# Mutating an antibody Fv against colicin D

The target was colicin D from Auraticoccus monumenti: MVTSPHQVQKKFKHAGDFGIPGNYNKAKGEQYDRVLHDHVNAPTTTPIDGTYHREPVIHHLDTSTGLNVVTKPDGRFVTAWKFNSDQLRNVTTHGGL

The starting Fv, numbered sequentially along each chain, was the first template: VH: EVQLQQSGAELVRPGASVKLSCTGSGFTFSSYFMHWVKQRPEQGLEWIGRIFPGDGTAKYDPKFQGKATMTADTSSNTAYLQLSSLTSEDTAVYYCARPRIMAFEYWGQGTTLTVSS VL: DIVMTQSQKFMSTSVGDRVSVTCKASQNILYLVAWYQQKPGQSPKALIYSADVRASGVPDRFTGSGSGTDFTLTISNVQSEDLAEYFCQQTYTGPTTFGAGTKLELK

Modelled complex:
Amino acid sequence: MVTSPHQVQKKFKHAGDFGIPGNYNKAKGEQYDRVLHDHVNAPTTTPIDGTYHREPVIHHLDTSTGLNVVTKPDGRFVTAWKFNSDQLRNVTTHGGL
Amino acid sequence: EVQLQQSGAELVRPGASVKLSCTGSGFTFSSYFMHWVKQRPEQGLEWIGRIFPGDGTAKYDPKFQGKATMTADTSSNTAYLQLSSLTSEDTAVYYCARPRIMAFEYWGQGTTLTVSS
Amino acid sequence: DIVMTQSQKFMSTSVGDRVSVTCKASQNILYLVAWYQQKPGQSPKALIYSADVRASGVPDRFTGSGSGTDFTLTISNVQSEDLAEYFCQQTYTGPTTFGAGTKLELK
Repeated sequence: MVTSPHQVQKKFKHAGDFGIPGNYNKAKGEQYDRVLHDHVNAPTTTPIDGTYHREPVIHHLDTSTGLNVVTKPDGRFVTAWKFNSDQLRNVTTHGGL
Repeated sequence: EVQLQQSGAELVRPGASVKLSCTGSGFTFSSYFMHWVKQRPEQGLEWIGRIFPGDGTAKYDPKFQGKATMTADTSSNTAYLQLSSLTSEDTAVYYCARPRIMAFEYWGQGTTLTVSS
Repeated sequence: DIVMTQSQKFMSTSVGDRVSVTCKASQNILYLVAWYQQKPGQSPKALIYSADVRASGVPDRFTGSGSGTDFTLTISNVQSEDLAEYFCQQTYTGPTTFGAGTKLELK
């Protein structure tokens, strides 16, 4: 997975789902970047080919927590958040959000 | 049409190493995880691990750490499984498989490895 | 690791019958099970994933059900080409693991 500081900051609004509370700062952005990489590389994470806003993506989903990290097919980070039950079912059934 | 073509059967001596291959066509090879699965008649199907050819990142079942090494070459659309320090327990059919959503929908034809003295 | 148990190694049936293959997970895996068919000398073929979703090109006579720990693959109106081995797989967490298989054979 490839991240940029700009994209991490832009998508920081869901960092609380990953255990990083409060407003963005540079140190929290670097922490979030590490947490996102750890998530994608975790043995409990399942990569699922699918879509996000009708674009091809890979969902990096931990089904036990509902935590998901979205990347482009080339590995660029797009966004991340904790799924509700409908989102979990949709991704595991047809891969789409 | 998605196709996975595996290398031919191997007969090798204990203690040697072998490198099996899996060539993908009909999809963007660098953008899909490739999985490797071992099958023995009495032990069934065992997941070895997965590799993302786009960056070469691999994950292994702990049982195969040190035994198996997965690599990929995006220029040839080929994934490789190297097995080292071969024993009779490594005698099996080895499959590559590409997932679709929550199942392995595409399988190679399998490569039979026989480890014999 | 999550153990997937298929308690019956063999099941006998006749063409036209309805047969159910069972699989039990060692812990709750939600609905995250897949089913595969394998014939001698062939690669596995995906039938069902996420408990009840048919894979591409799979006939309607194959259905999946269950949640939690207990899962079932049901074959309605068994055909001669359905005589094969059937495996369940948990896709809930890594490493993914498979059942030992159930062979479906003619009476």

All structures and binding effects described here came from a predictive model, and none was measured at the bench.

## Heavy-chain I101S

The first candidate carried heavy-chain I101S in CDR-H3, and its predicted affinity was far lower than the template's. The isoleucine had lain against target T92, T93 and H94 at the end of a helix, while its backbone hydrogen-bonded to target D49. Serine is small and polar, so it probably could not fill that space, although the modelled complex was too uncertain to show its contacts.

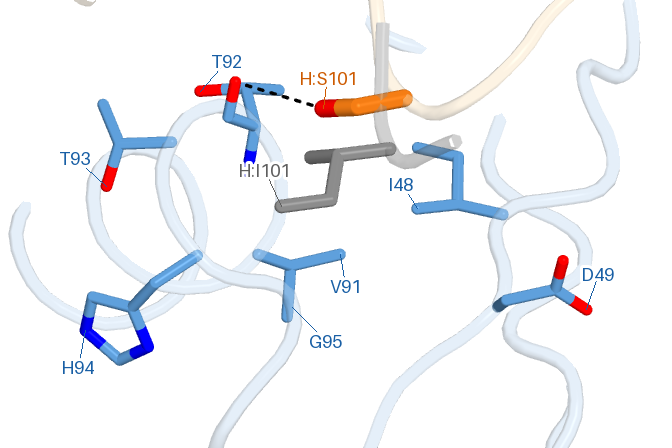
Heavy-chain I101S is shown near target D49 and T92 to H94, with the old side chain gray, the new one orange and the target residues blue. Dashes in these pictures mark polar contacts in a single prediction; only those that persist from model to model count as bonds in the text.

## Heavy-chain I101Q

With heavy-chain I101Q, computed binding again went down sharply. Glutamine reached target H94 but gave up T92, T93 and the bond to D49. Farther away, heavy-chain S31 left target P73 and heavy-chain F52 left target I58, while light-chain Y31 gained a hydrogen bond to the backbone of target R89. Length alone seemed no substitute for isoleucine's nonpolar bulk.

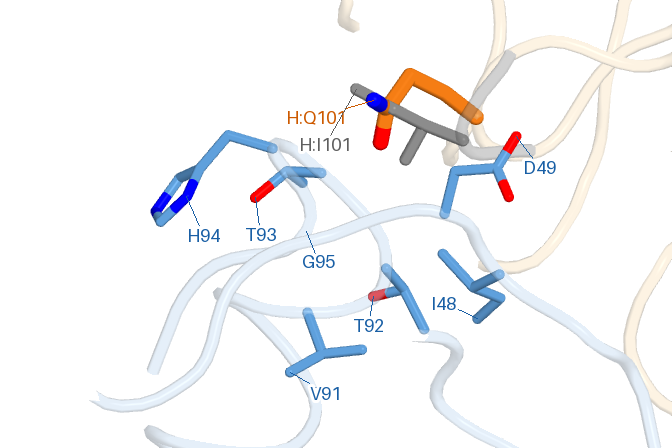
Heavy-chain I101Q is shown with target I48, D49 and V91 to G95.

## Heavy-chain F33V

Heavy-chain F33V, in CDR-H1, gave a lower predicted affinity. Valine still touched target P47, as the ring had, but two backbone hydrogen bonds disappeared, between heavy-chain I101 and target D49 and between light-chain G94 and target P43. Aromatic rings sit well against proline, and the smaller valine may have supported the surrounding interface less firmly.

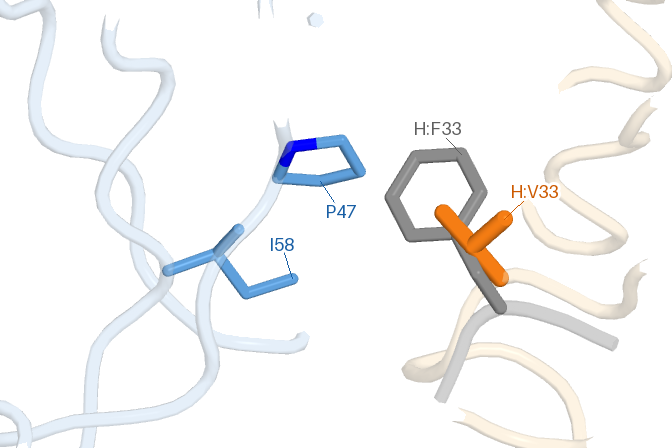
Heavy-chain F33V appears beside target P47 and I58.

## Light-chain Y31F

Computed binding went down when light-chain Y31F removed a hydroxyl from CDR-L1. The ring stayed against target R89 and T92 but could no longer hydrogen-bond to T92. Elsewhere, light-chain G94 lost its bond to target P43 and heavy-chain M102 picked up target T46. The simplest reading was that the hydroxyl contributed something beyond the ring's packing.

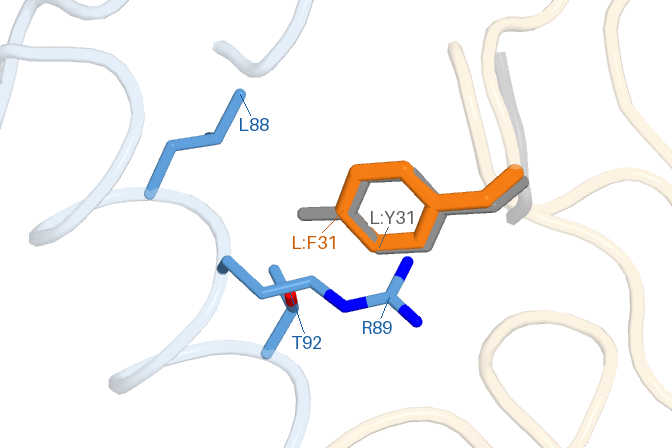
Light-chain Y31F is drawn with target L88, R89 and T92.

## Light-chain L32Y

One residue along, light-chain L32Y left predicted affinity much lower. Tyrosine met the same target residues as leucine, T63 and T92, and the only loss was the bond from heavy-chain I101 to target D49. The larger ring may have crowded the site, but the contacts did not account for so large a drop.

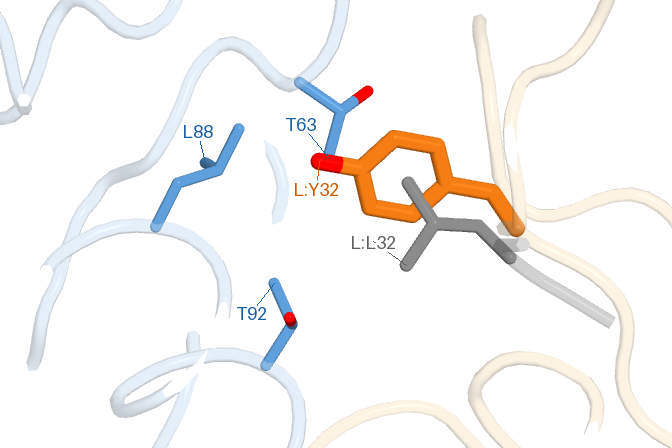
Light-chain L32Y appears with target T63 and T92.

## Light-chain S50Q

The CDR-L2 mutation light-chain S50Q sent computed binding steeply down. Serine had hydrogen-bonded to the backbone of target T92, whereas the glutamine candidate could not be placed reliably on the target. A serine must approach closely to make such a bond, so there may have been no room for a longer side chain.

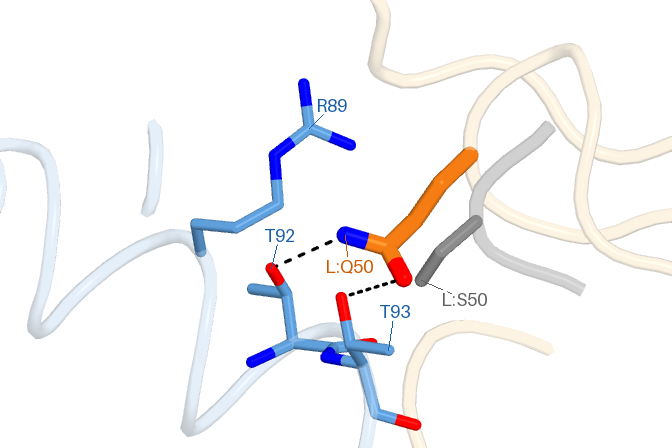
Light-chain S50Q is shown near target R89, T92 and T93.

## Heavy-chain F52I

Predicted affinity was lower for heavy-chain F52I, in CDR-H2. Phenylalanine had rested on target I58, a strand residue, and isoleucine found no lasting partner. Nearby heavy-chain R50 lost both its bond to the target T45 backbone and its packing against P47, and heavy-chain I101 lost its bond to target D49. Being hydrophobic was apparently insufficient without the ring's shape and reach.

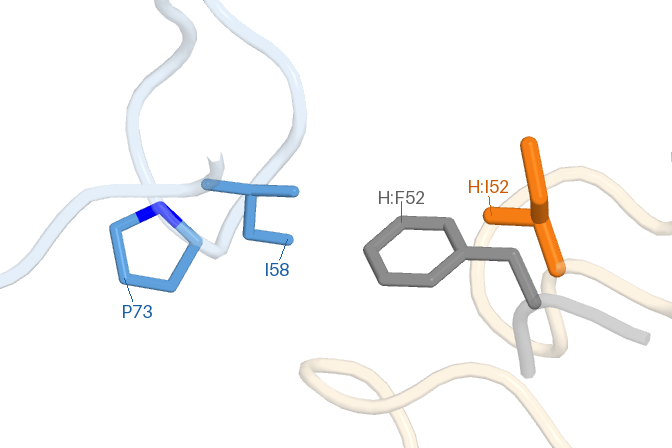
Heavy-chain F52I is drawn beside target I58 and P73.

## Light-chain Y92N

Light-chain Y92N, in CDR-L3, left computed binding essentially unchanged, and the template was kept. The backbone hydrogen bond to target T63 survived, while ring packing against target T63 and S64 gave way to a side-chain hydrogen bond to T63. Heavy-chain M102 also gained target T46. On this polar target loop, the exchange appeared to be roughly even.

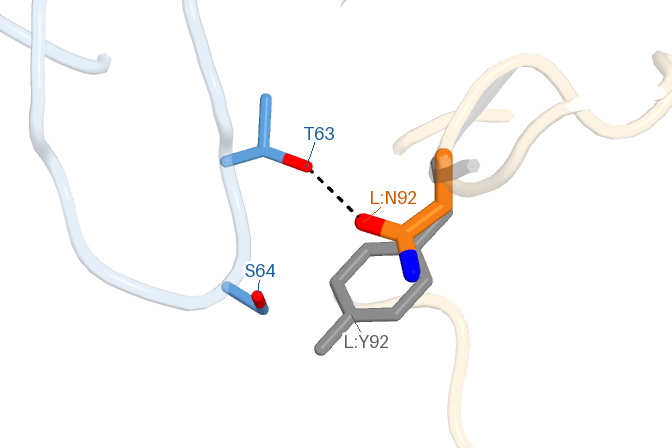
Light-chain Y92N appears next to target T63 and S64.

## Heavy-chain P99A

With heavy-chain P99A in CDR-H3, predicted affinity was higher, and this candidate became the template. Proline and alanine both only grazed target D49. The differences lay farther along the loop, where heavy-chain M102 gained packing against target T46 and heavy-chain I101 lost its bond to target D49, which was evidently dispensable. Releasing proline's backbone constraint may have let the loop settle more favorably, since no direct contact of the alanine explained the gain.

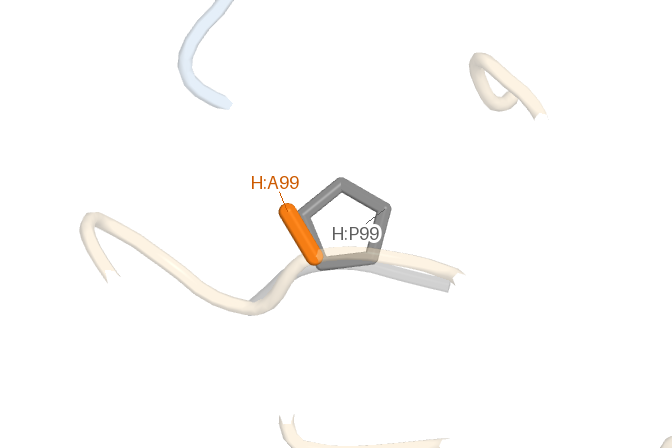
Heavy-chain P99A is shown with no target residue near enough to be drawn.

## Heavy-chain I101P

Adding heavy-chain I101P to the new template brought computed binding down. Proline kept the packing against target T92, T93 and H94, but the surroundings shifted. Heavy-chain K59 and light-chain S50 gained hydrogen bonds to target A42 and T93, respectively. Meanwhile, heavy-chain F33 left target H60, heavy-chain D55 lost its bond to target M1, and light-chain Y31 stopped packing against target T92. Proline probably supplied suitable nonpolar surface on an awkwardly constrained backbone.

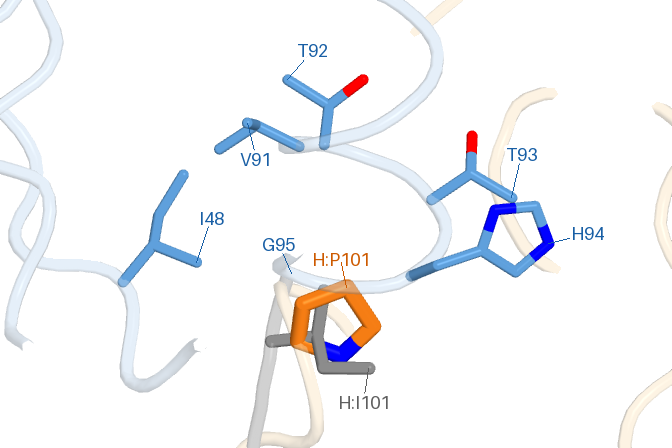
Heavy-chain I101P is drawn with target I48 and V91 to G95.

## Light-chain P95L

Computed binding went up with light-chain P95L in CDR-L3, and the mutation joined heavy-chain P99A in the template. Proline had made no consistent contact, whereas leucine lay against target P43. Its neighbor, light-chain G94, gained backbone hydrogen bonds to target T44 and T46, and heavy-chain R50 bonded to the target P43 backbone. The added nonpolar contact and a freer backbone plausibly improved the fit to this target loop. That seemed to outweigh the contacts lost between heavy-chain F33, D55 and M102 and target H60, M1 and T46, respectively.

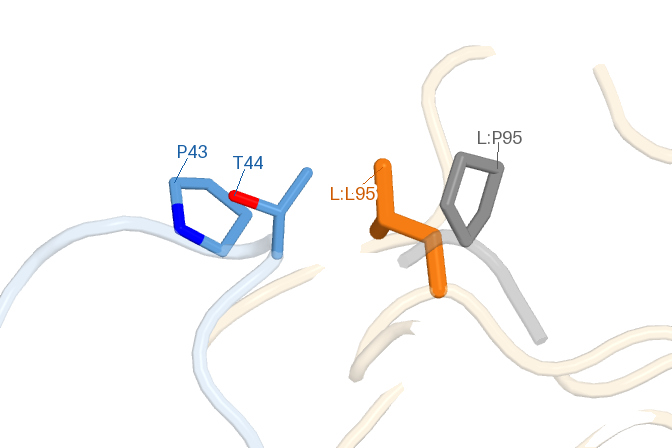
Light-chain P95L appears beside target P43 and T44.

## Light-chain Y31T

Light-chain Y31T had a far lower predicted affinity than the doubly mutated template. There, tyrosine had covered target R89 and T92 and hydrogen-bonded to T92 and the L88 backbone. Threonine held none of these contacts, presumably because it lacked the ring and carried its hydroxyl too close in. Heavy-chain M102 also moved from target I48 and T92 to T46, and heavy-chain R50 lost target P43. New packing of heavy-chain F33 against target I58 and heavy-chain I101 against target I48 did not compensate.

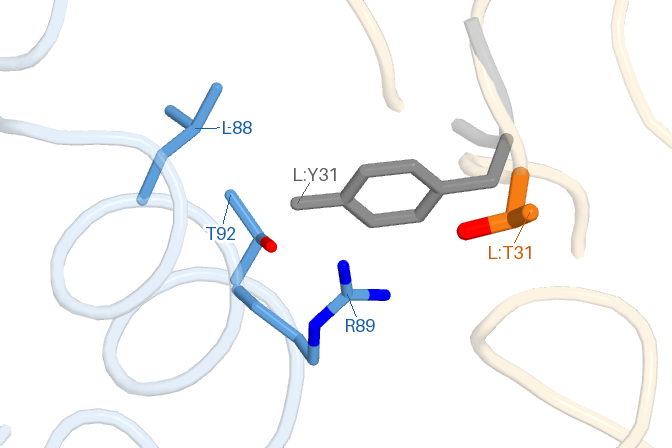
Light-chain Y31T is shown with target L88, R89 and T92.

## Heavy-chain F52Y

For heavy-chain F52Y, computed binding went down. Tyrosine kept target I58 and added a hydrogen bond to the target P73 backbone. Heavy-chain F33 also reached target I58 and light-chain S50 bonded to target T93, while light-chain V53 lost its packing there. These contacts did not explain the decline, though the hydroxyl may have cost more to remove from water than its bond repaid.

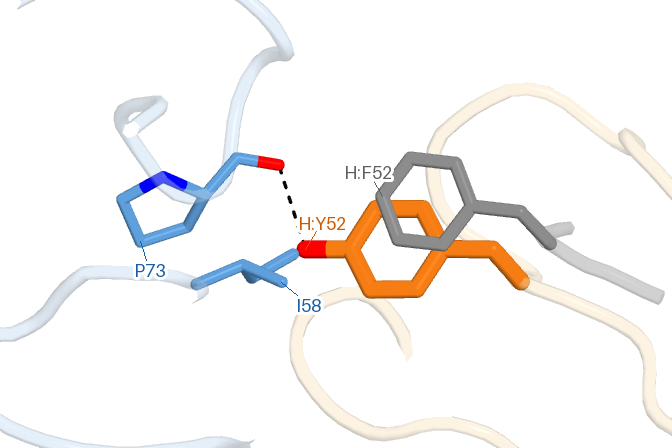
Heavy-chain F52Y is drawn near target I58 and P73.

## Light-chain L30S

Predicted affinity was much lower after light-chain L30S in CDR-L1. Leucine had only brushed target T63 and L88, and serine formed a hydrogen bond to T63. However, light-chain Y31 lost its bond to target L88, light-chain Y92 its packing against target T63, and heavy-chain R50 its bond to target P43. The leucine's main role may have been to brace the neighboring side chains.

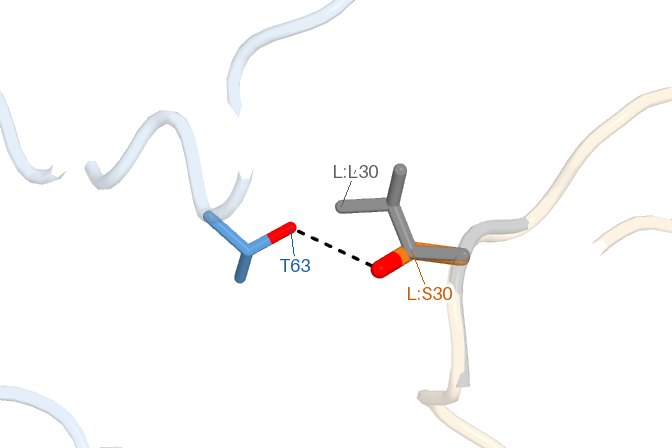
Light-chain L30S appears beside target T63, with the old binder superimposed on the new pose.

## Light-chain Y31V

Light-chain Y31V drove computed binding far down. Like threonine, valine kept none of tyrosine's contacts with target L88, R89 and T92. Again heavy-chain M102 traded target I48 and T92 for T46, heavy-chain R50 lost target P43, and heavy-chain F33 gained target I58. Since polar and nonpolar residues of similar size fared alike, the missing ring was the likely cause.

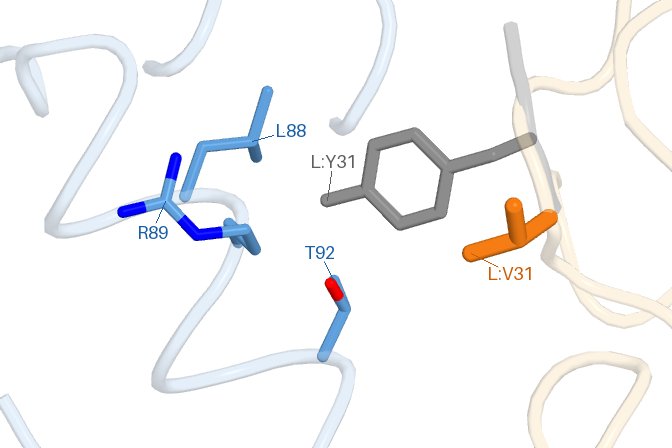
Light-chain Y31V is drawn with target L88, R89 and T92.

## Light-chain Y49D

The framework mutation light-chain Y49D left predicted affinity about level and was not carried forward. Tyrosine had leaned on target T93 and hydrogen-bonded to its backbone. Aspartate made no stable contact, and nothing else changed, which suggested that those interactions had added little overall.

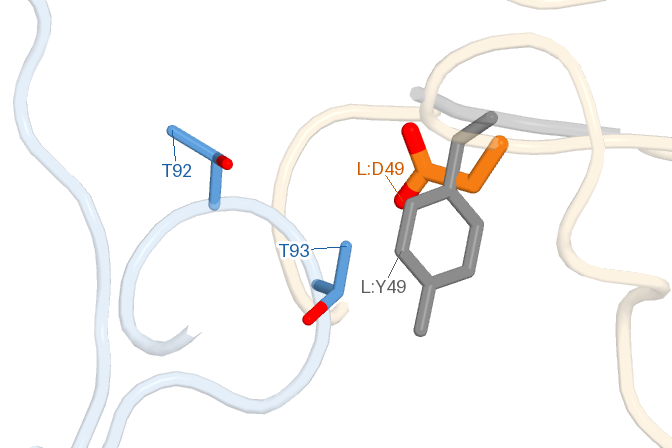
Light-chain Y49D is shown near target T92 and T93.

## Heavy-chain F52W

With heavy-chain F52W, computed binding went down by a wide margin. Tryptophan retained target I58 and also reached P73, with no losses elsewhere, so the contacts offered no explanation. Its bulk may have strained the fit. Alongside isoleucine and tyrosine, it pointed to a site closely matched to phenylalanine.

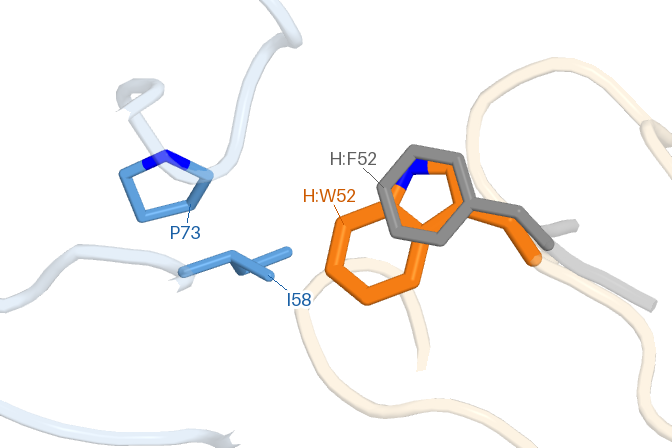
Heavy-chain F52W appears with target I58 and P73.

## Heavy-chain P99A + light-chain P95L

The best design overall combined heavy-chain P99A + light-chain P95L: VH: EVQLQQSGAELVRPGASVKLSCTGSGFTFSSYFMHWVKQRPEQGLEWIGRIFPGDGTAKYDPKFQGKATMTADTSSNTAYLQLSSLTSEDTAVYYCARARIMAFEYWGQGTTLTVSS VL: DIVMTQSQKFMSTSVGDRVSVTCKASQNILYLVAWYQQKPGQSPKALIYSADVRASGVPDRFTGSGSGTDFTLTISNVQSEDLAEYFCQQTYTGLTTFGAGTKLELK

Its predicted affinity was far higher than that of the starting Fv, and its interface was modelled with confidence.

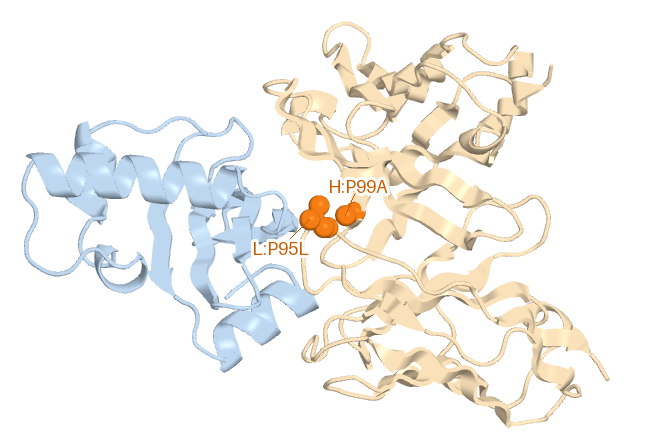
The whole final complex is shown with the target pale blue, the binder pale orange, and the side chains from heavy-chain P99A + light-chain P95L as orange spheres.

## What the predictions favored

Along the target helix from L88 to H94, the predictions favored tyrosine at light-chain 31, apparently for both ring and hydroxyl, and nonpolar isoleucine at heavy-chain 101. Beside them, they preferred a small serine at light-chain 50 and leucines at light-chain 30 and 32. Heavy-chain M102 spanned target I48 and T92, and light-chain D52 formed a salt bridge with target R89, though neither was tested by mutation.

On the target strands, phenylalanine was preferred at heavy-chain 33, against target P47, and at heavy-chain 52, against target I58. The target loop around P43 was best served by leucine at light-chain 95, accompanied by hydrogen bonds from light-chain G94 and heavy-chain R50. Alanine was favored over proline at heavy-chain 99, probably through loop shape. Light-chain 49 and 92 each tolerated the one smaller polar residue tried.

The predictions argued against shortening light-chain Y31, enlarging light-chain L32 or S50, shrinking light-chain L30, or putting polar residues or proline at heavy-chain 101. They also argued against adding contacts for their own sake, since tyrosine and tryptophan at heavy-chain 52 both touched more of the target and both gave lower predicted affinity.